Q: The target is an SDR family NAD(P)-dependent oxidoreductase from the Terrabacteria group, possibly just one domain of it, and the binder is a nanobody.

Target sequence: MVENKVVVITGASSGIGQATALRLAQGGAKVVLSARRVERLKEIVHQITEAGGSASYMGADATSMKDVQALADFAVHTYGTIDVWVNNAGLMPLSFLNTHI

Starting nanobody: QVQLQESGGGLVQAGGSLTLSCAVSGLTFIMYNMGWFRQAPGKEREFVAAIDVADGNTYYTDSVKGRFTISRDNAKNTVFLQMNSLKPEDTAVYYCAALYPGYRPTTYYATDVAYWGQGTQVTVSS

Modelled complex:
């Protein structure tokens, strides 16, 4: 159950990251998309929002601790919390073990 | 550690022009939208202009459309406000702002600001 969960996804501009963001938003999650290139992120957030979902974006270099902290601050500012952090661009199953412990 | 340093303010006659600059340090500039707000005496701080980092789209409050142009130089971590055809009612302290990004239709509010500059005075005399 991802409804109302706040999920940050790095590597969200294409591929599995994009597909994961779309699927989570369809399930009622509030999704914060991040990647180095922001132009595609804006398009994806627009698609989610037009479909009635909740999404926002921020460009970040996921290897930079300063950028990662700023992204986290943005997510908390926007949605009040972070429930799940998906840190890759490839196939990464949502870690329900981390959310159930 | 984050610093937004405005410059270019001053006194100018009505109909004149000024260019404001804002040098930004201590943050990753391409993570933020950038904007300008202003505060006239006795009024609340109001949105003036913003530039979207994702696509370069610009947004303006109605009273400055066609007269003001916002731009940014990502290589120099600098944002500019070109102000033409200045009017006495443009008299205010102008603040550079680093904005949380996201989907916004046409305007920004003070609650969208992650970091404020110190402000620079612009005074337009008749």
């Amino acid at each position: 159950m991802v409804e109302n969960k706040v999920v940050v996804i790095t590597g969200a501009s294409s591929g599995i990251g994009q597909a994961t963001a779309l699927r989570l938003a369809q399930g009622g999650a509030k999704v914060v998309l991040s990647a180095r290139r922001v132009e595609r992120l804006k398009e994806i957030v627009h698609q989610i929002t037009e479909a009635g979902g909740s999404a926002s974006y921020m460009g970040a270099d996921a290897t930079s601790m300063k950028d990662v902290q700023a992204l986290a601050d943005f997510a908390v500012h926007t949605y009040g919390t972070i429930d799940v952090w998906v840190n890759n661009a490839g196939l990464m199953p949502l870690s329900f073990l981390n959310t159930h412990i | 550690q984050v610093q937004l340093q405005e410059s270019g303010g001053g006194l100018v006659q009505a109909g004149g022009s000024l260019t404001l600059s804002c040098a930004v340090s201590g943050l990753t500039f391409i993570m933020y939208n950038m904007g300008w707000f202003r505060q006239a005496p006795g009024k609340e701080r109001e949105f003036v202009a913003a530039i979207d980092v994702a696509d370069g789209n610009t947004y303006y409050t109605d009273s400055v459309k066609g007269r003001f142009t916002i731009s940014r130089d990502n290589a120099k971590n600098t944002v500019f406000l070109q102000m033409n055809s200045l009017k006495p009612e443009d008299t205010a302290v102008y603040y550079c702002a680093a904005l949380y990004p996201g989907y916004r239709p046409t305007t920004y509010y003070a609650t969208d600001v992650a970091y404020w500059g110190q402000g620079t005075q612009v005074t337009v005399s008749s």

Where do they meet?

A: On a patch of helices, loops and a strand. Numbering runs sequentially along each chain, without an antibody scheme. In the binder's CDR1, Thr28 hydrogen-bonds to target Asp67, while Met31 and Tyr32 lie against target Met58. In CDR2, Asp52 and Asp55 form salt bridges with target Lys42. In CDR3, Tyr100 and Pro101 rest on target Phe74. All structures and outcomes here are computed predictions, and none is a laboratory measurement.

Q: What does T111S do in CDR3?

A: Predicted binding is essentially unchanged. Binder residue 111 makes a backbone hydrogen bond to target His77 as either threonine or serine, so the methyl group seems dispensable. The starting design remains the running best.

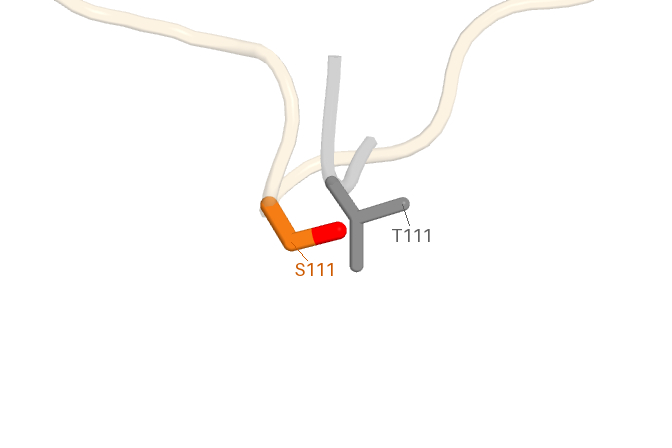
T111S, with the old side chain gray and the new one orange; target residues, blue in close-ups, are too distant to appear. Only one of the repeated predictions is pictured each time, with dashes for its possible hydrogen bonds; the text goes by what most predictions agree on, which may be fewer bonds.

Q: And G26M in CDR1?

A: Predicted affinity stays about level, and the edit is not kept. Glycine only grazes target Lys66, and the much longer methionine does no more.

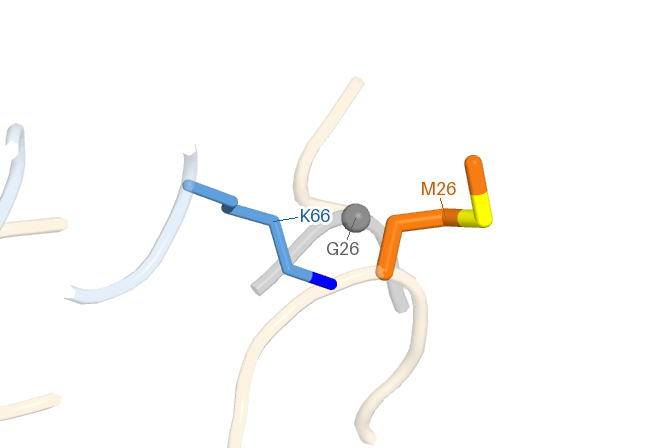
G26M beside target Lys66.

Q: What about A54Y in CDR2?

A: This variant is predicted to bind more weakly. Binder Ala54 fits against target Val38, Lys42 and Tyr57. Tyrosine gains a hydrogen bond to the backbone of target Gly59 but leaves Lys42, which also loses its salt bridge with binder Asp52 and its packing with Asp55. Binder Pro101 slips off target Tyr57 too. The ring probably crowds its neighbours out of place.

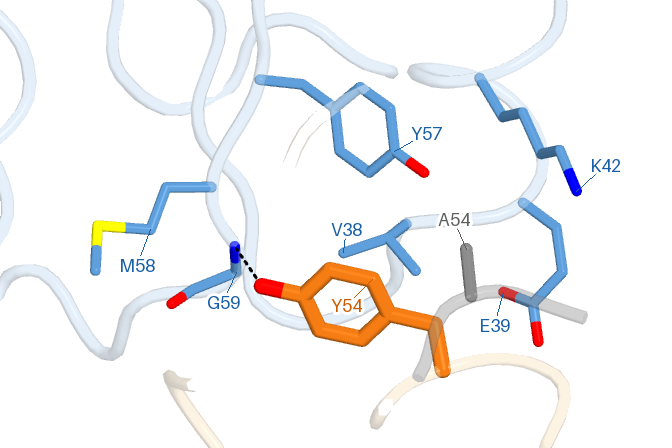
A54Y with target Val38, Lys42, Tyr57 and Gly59.

Q: How does D55R, next door, fare?

A: Predicted binding is greatly reduced. Binder Asp55 lies against target Lys42 and pairs with its charge, whereas arginine would put two positive charges together. Repulsion is a plausible cause, but the variant cannot be placed reliably, so its contacts are unknown.

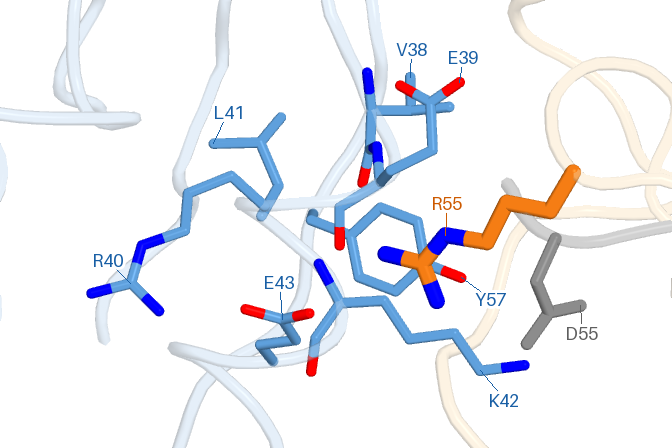
D55R laid onto the earlier design's pose, near target Glu39, Lys42 and Tyr57.

Q: What happens with N33D in CDR1?

A: The modelled interaction gets stronger, and this variant becomes the running best. Neither asparagine nor aspartate holds a consistent contact with the target here, so the contacts do not explain the benefit of the added negative charge.

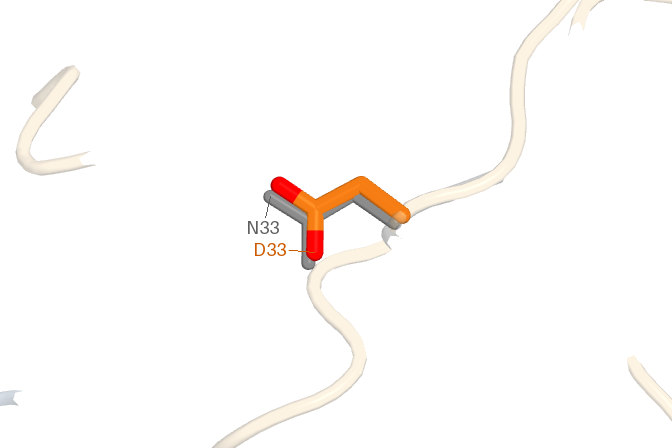
N33D, with no target residue close enough to draw.

Q: Does T111S behave differently alongside N33D?

A: No, predicted affinity hardly moves. The backbone hydrogen bond to target His77 again survives, and the running best keeps threonine.

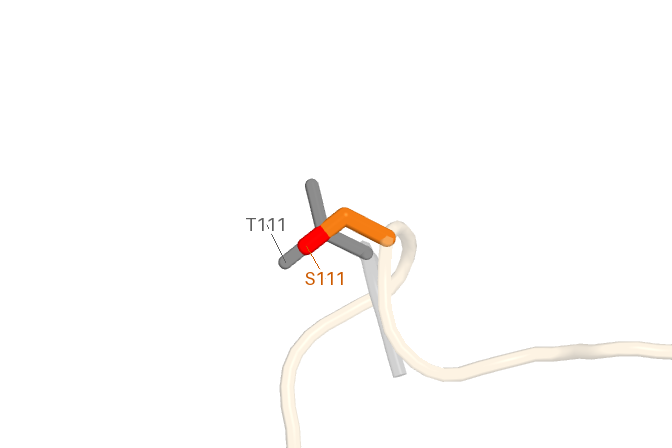
T111S, with no target residue in view.

Q: What about R104G in CDR3?

A: It is expected to enhance affinity, and it joins N33D in the running best. Neither arginine nor glycine steadily touches the target, but neighbouring binder Tyr103 leaves target His46 and Thr49 and hydrogen-bonds to Thr78. Swapping a long, charged residue for flexible glycine may let the loop settle differently.

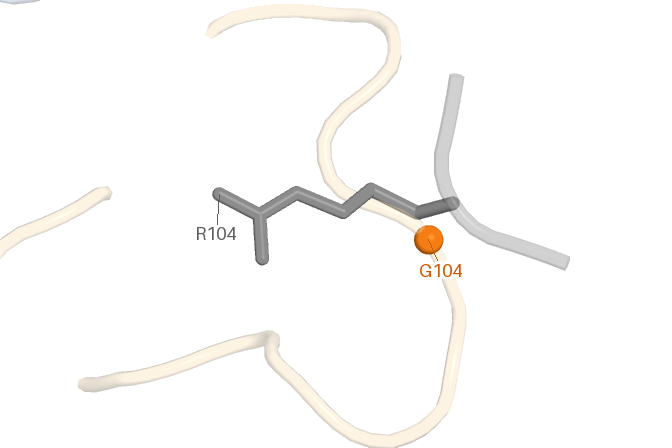
R104G, with no target residue within drawing range.

Q: And Y103F, beside it?

A: Predicted binding is about the same, so tyrosine stays. Removing the hydroxyl removes the hydrogen bond to target Thr78, and phenylalanine merely brushes target Phe74, His77 and Thr78. That bond apparently contributes little.

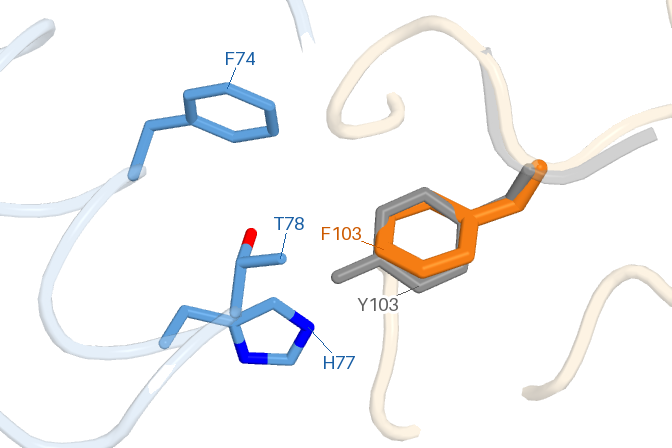
Y103F with target Phe74, His77 and Thr78.

Q: What does T111S do on top of N33D+R104G?

A: The modelled interaction holds steady, and the edit is left out. In this background, threonine and serine both make only glancing contact with target His77.

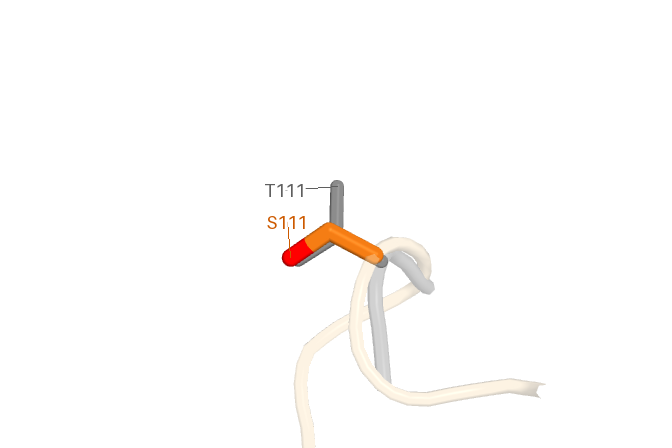
T111S, with no target residue near enough to show.

Q: How about G102K in CDR3?

A: Predicted affinity is higher, making N33D+G102K+R104G the running best. Lysine, like glycine, only skims target Tyr57. However, binder Tyr103 gives up target Thr78, settles against Val45 and His46, and hydrogen-bonds to His46. The benefit may be indirect, with the less flexible residue favoring a loop shape that lays the tyrosine on that helix.

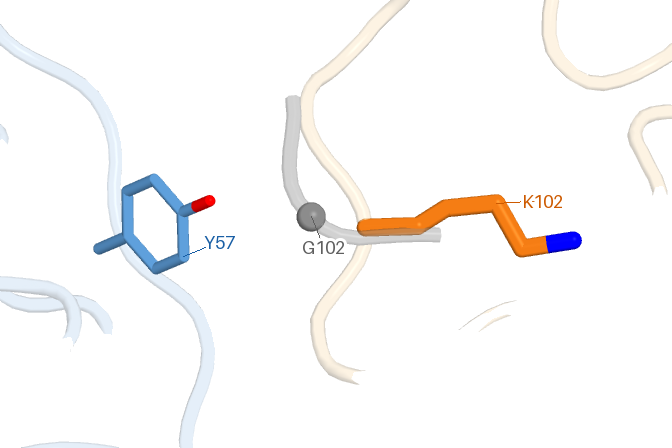
G102K beside target Tyr57.

Q: What if that position changes again, with K102L?

A: The variant is predicted to bind far more weakly. Leucine loses the faint touch on target Tyr57, which hardly explains so large a drop. The position may suit a charged side chain better than a branched, hydrophobic one.

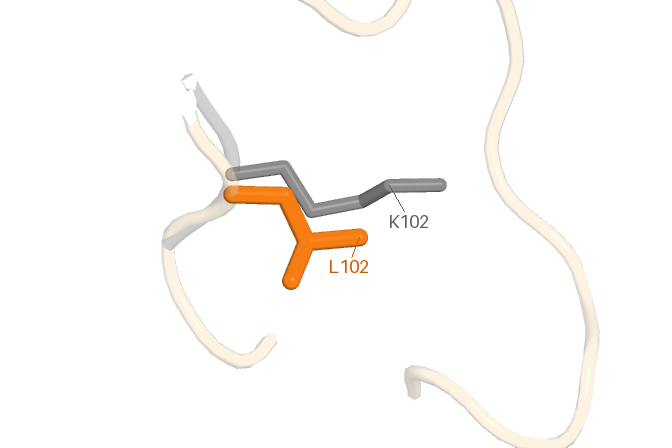
K102L, with no target residue close enough to appear.

Q: What does Y32N do in CDR1?

A: It is expected to reduce affinity sharply. The tyrosine ring rests on target Met58, which the small, polar asparagine scarcely reaches. Binder Phe29 gains contact with target Ala60, but binder Thr28 and Pro101 lose their packing on target Asp67 and Tyr57, respectively. Binder Thr111 also loses its hydrogen bond to target His77, present again in the running best. The ring may help seat the whole interface.

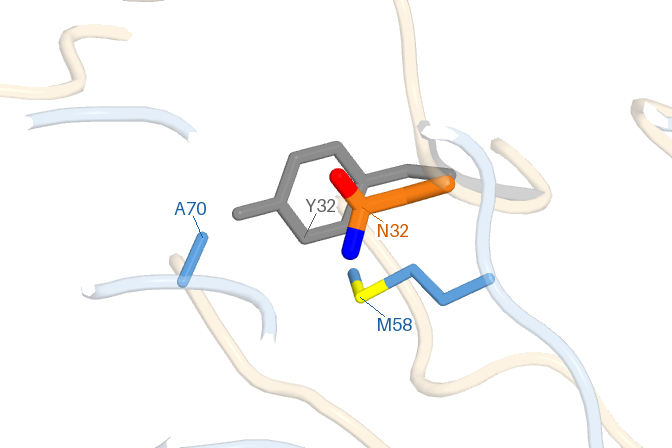
Y32N with target Met58 and Ala70.

Q: And M31L, one residue earlier?

A: Predicted binding shows no clear change, and methionine stays. It spreads across target Met58, Gly59, Ala60, Asp67 and Ala70, while leucine retains Gly59 and Asp67. A hydrophobic side chain with less reach seems sufficient.

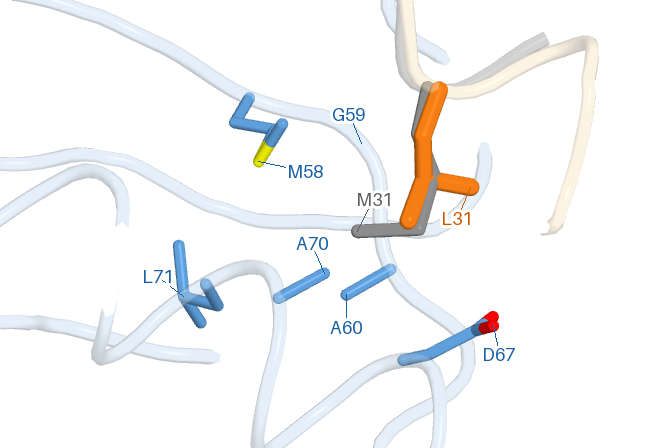
M31L with target Met58, Gly59, Ala60, Asp67 and Ala70.

Q: What about L27F in the same loop?

A: Predicted affinity is similar, so the edit is not adopted. Leucine and phenylalanine alike sit at the fringe of target Lys66, and the ring finds no new packing.

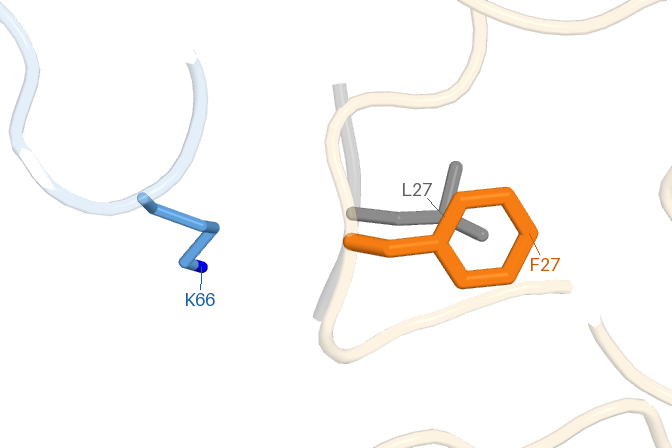
L27F near target Lys66.

Q: How does Y100L in CDR3 turn out?

A: The modelled interaction gets weaker. Leucine still contacts target Phe74 and His77, as tyrosine does, but binder Thr111 loses its backbone hydrogen bond to His77. A broad, flat ring probably fits these aromatic target residues better than a branched chain.

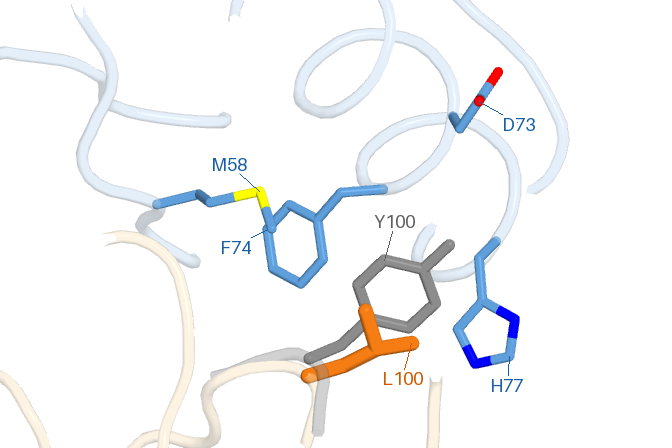
Y100L with target Met58, Asp73, Phe74 and His77.

Q: And Y100H?

A: Predicted affinity is lower here too. Histidine keeps contact with target Phe74 and His77 and adds a hydrogen bond to His77, while binder Asp52 gains one to target Tyr57. Those additions do not explain a loss. Together with leucine, the result suggests that tyrosine's size and shape matter more than simply having a ring.

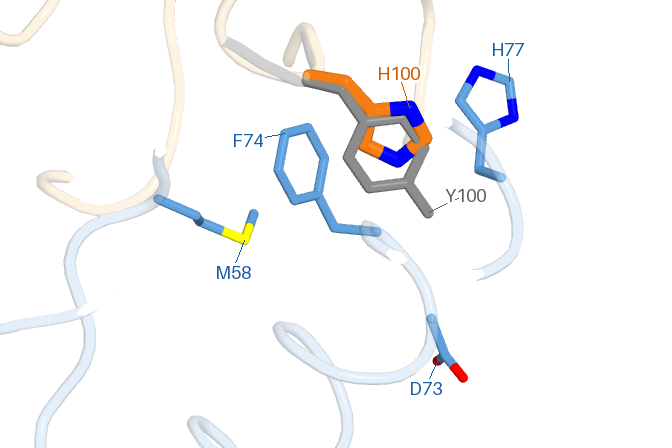
Y100H among target Met58, Asp73, Phe74 and His77.

Q: What happens with A54K in CDR2?

A: Predicted binding is much reduced. Of alanine's target partners, lysine keeps Tyr57 and loses Val38 and Lys42. As with A54Y, target Lys42 loses the binder's Asp52 salt bridge and Asp55 packing, and binder Pro101 leaves target Tyr57. New contact between binder Tyr100 and target Asp73 does not compensate. Bulk is the likely shared problem, perhaps compounded here by a positive charge near Lys42.

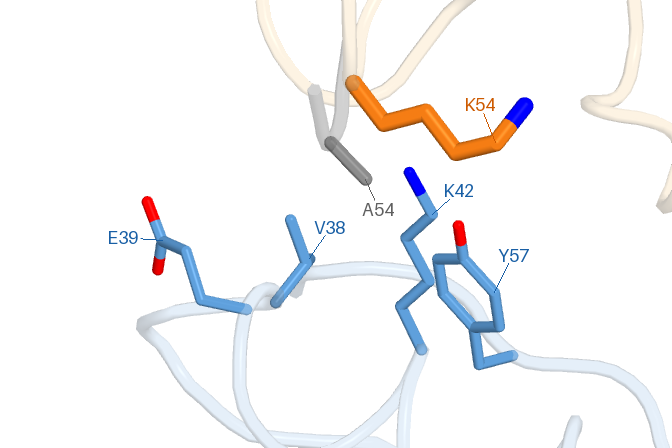
A54K with target Val38, Glu39, Lys42 and Tyr57.

Q: How about G26D in CDR1?

A: It is expected to leave affinity much as it is, so glycine stays. Aspartate could in principle pair with target Lys66, but like glycine it makes only marginal contact.

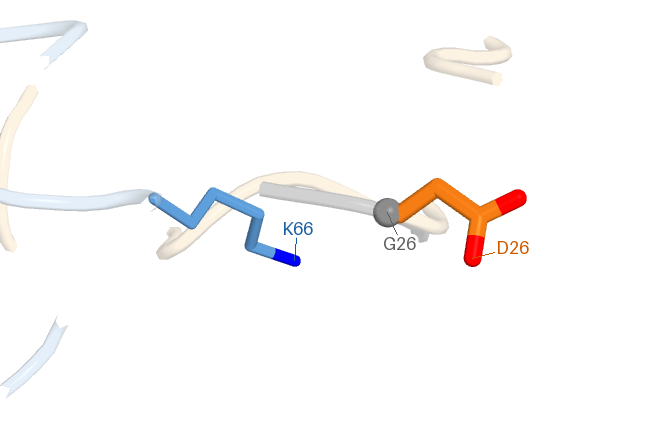
G26D near target Lys66.

Q: And Y103L in CDR3?

A: This variant is predicted to bind about as tightly as the running best, which stays in place. Leucine covers target Lys42, Val45, His46 and Thr49 as tyrosine does, though the hydrogen bond to His46 goes and binder Ala54 loses its packing on target Tyr57. Covering the helix seems to matter more than the hydroxyl.

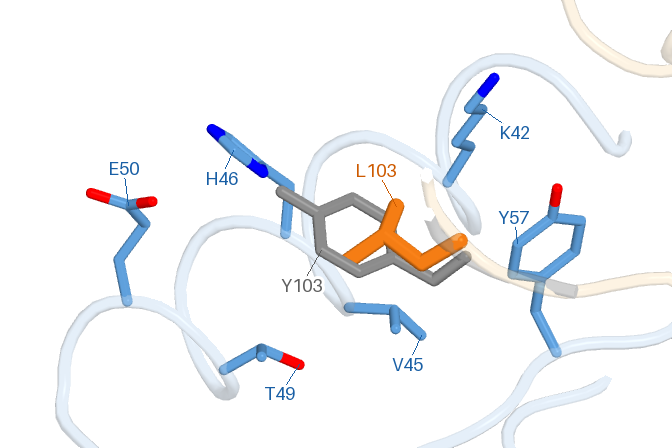
Y103L with target Lys42, Val45, His46 and Thr49.

Q: Which design is best overall?

A: N33D+G102K+R104G. It is predicted to bind far more tightly than the starting nanobody, and its interface is modelled with confidence. None of the edited residues makes substantial contact with the target, so their effects are probably indirect.

Final sequence: QVQLQESGGGLVQAGGSLTLSCAVSGLTFIMYDMGWFRQAPGKEREFVAAIDVADGNTYYTDSVKGRFTISRDNAKNTVFLQMNSLKPEDTAVYYCAALYPKYGPTTYYATDVAYWGQGTQVTVSS

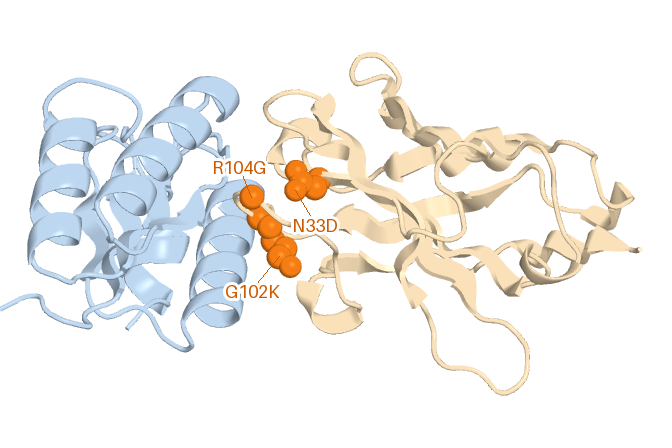
The whole final complex, with the target pale blue, the binder pale orange and N33D+G102K+R104G as orange spheres.

Q: What does this target want from a binder?

A: The predictions favor acidic binder residues at 52 and 55 around target Lys42, with a small alanine at 54. They favor tyrosine at 32 against target Met58, and at 100 against target Phe74 and His77, with binder Pro101 alongside. Binder Thr28 and Thr111 supply hydrogen bonds to target Asp67 and His77, respectively.

Binder positions 31 and 103 provide packing, and leucine serves about as well at either. Away from direct contact, the predictions prefer binder Asp33, Lys102 and Gly104, while the edits at 26, 27 and 111 make little difference. They disfavor bulk at 54, positive charge at 54 or 55, smaller replacements for Tyr32 or Tyr100, and leucine at 102.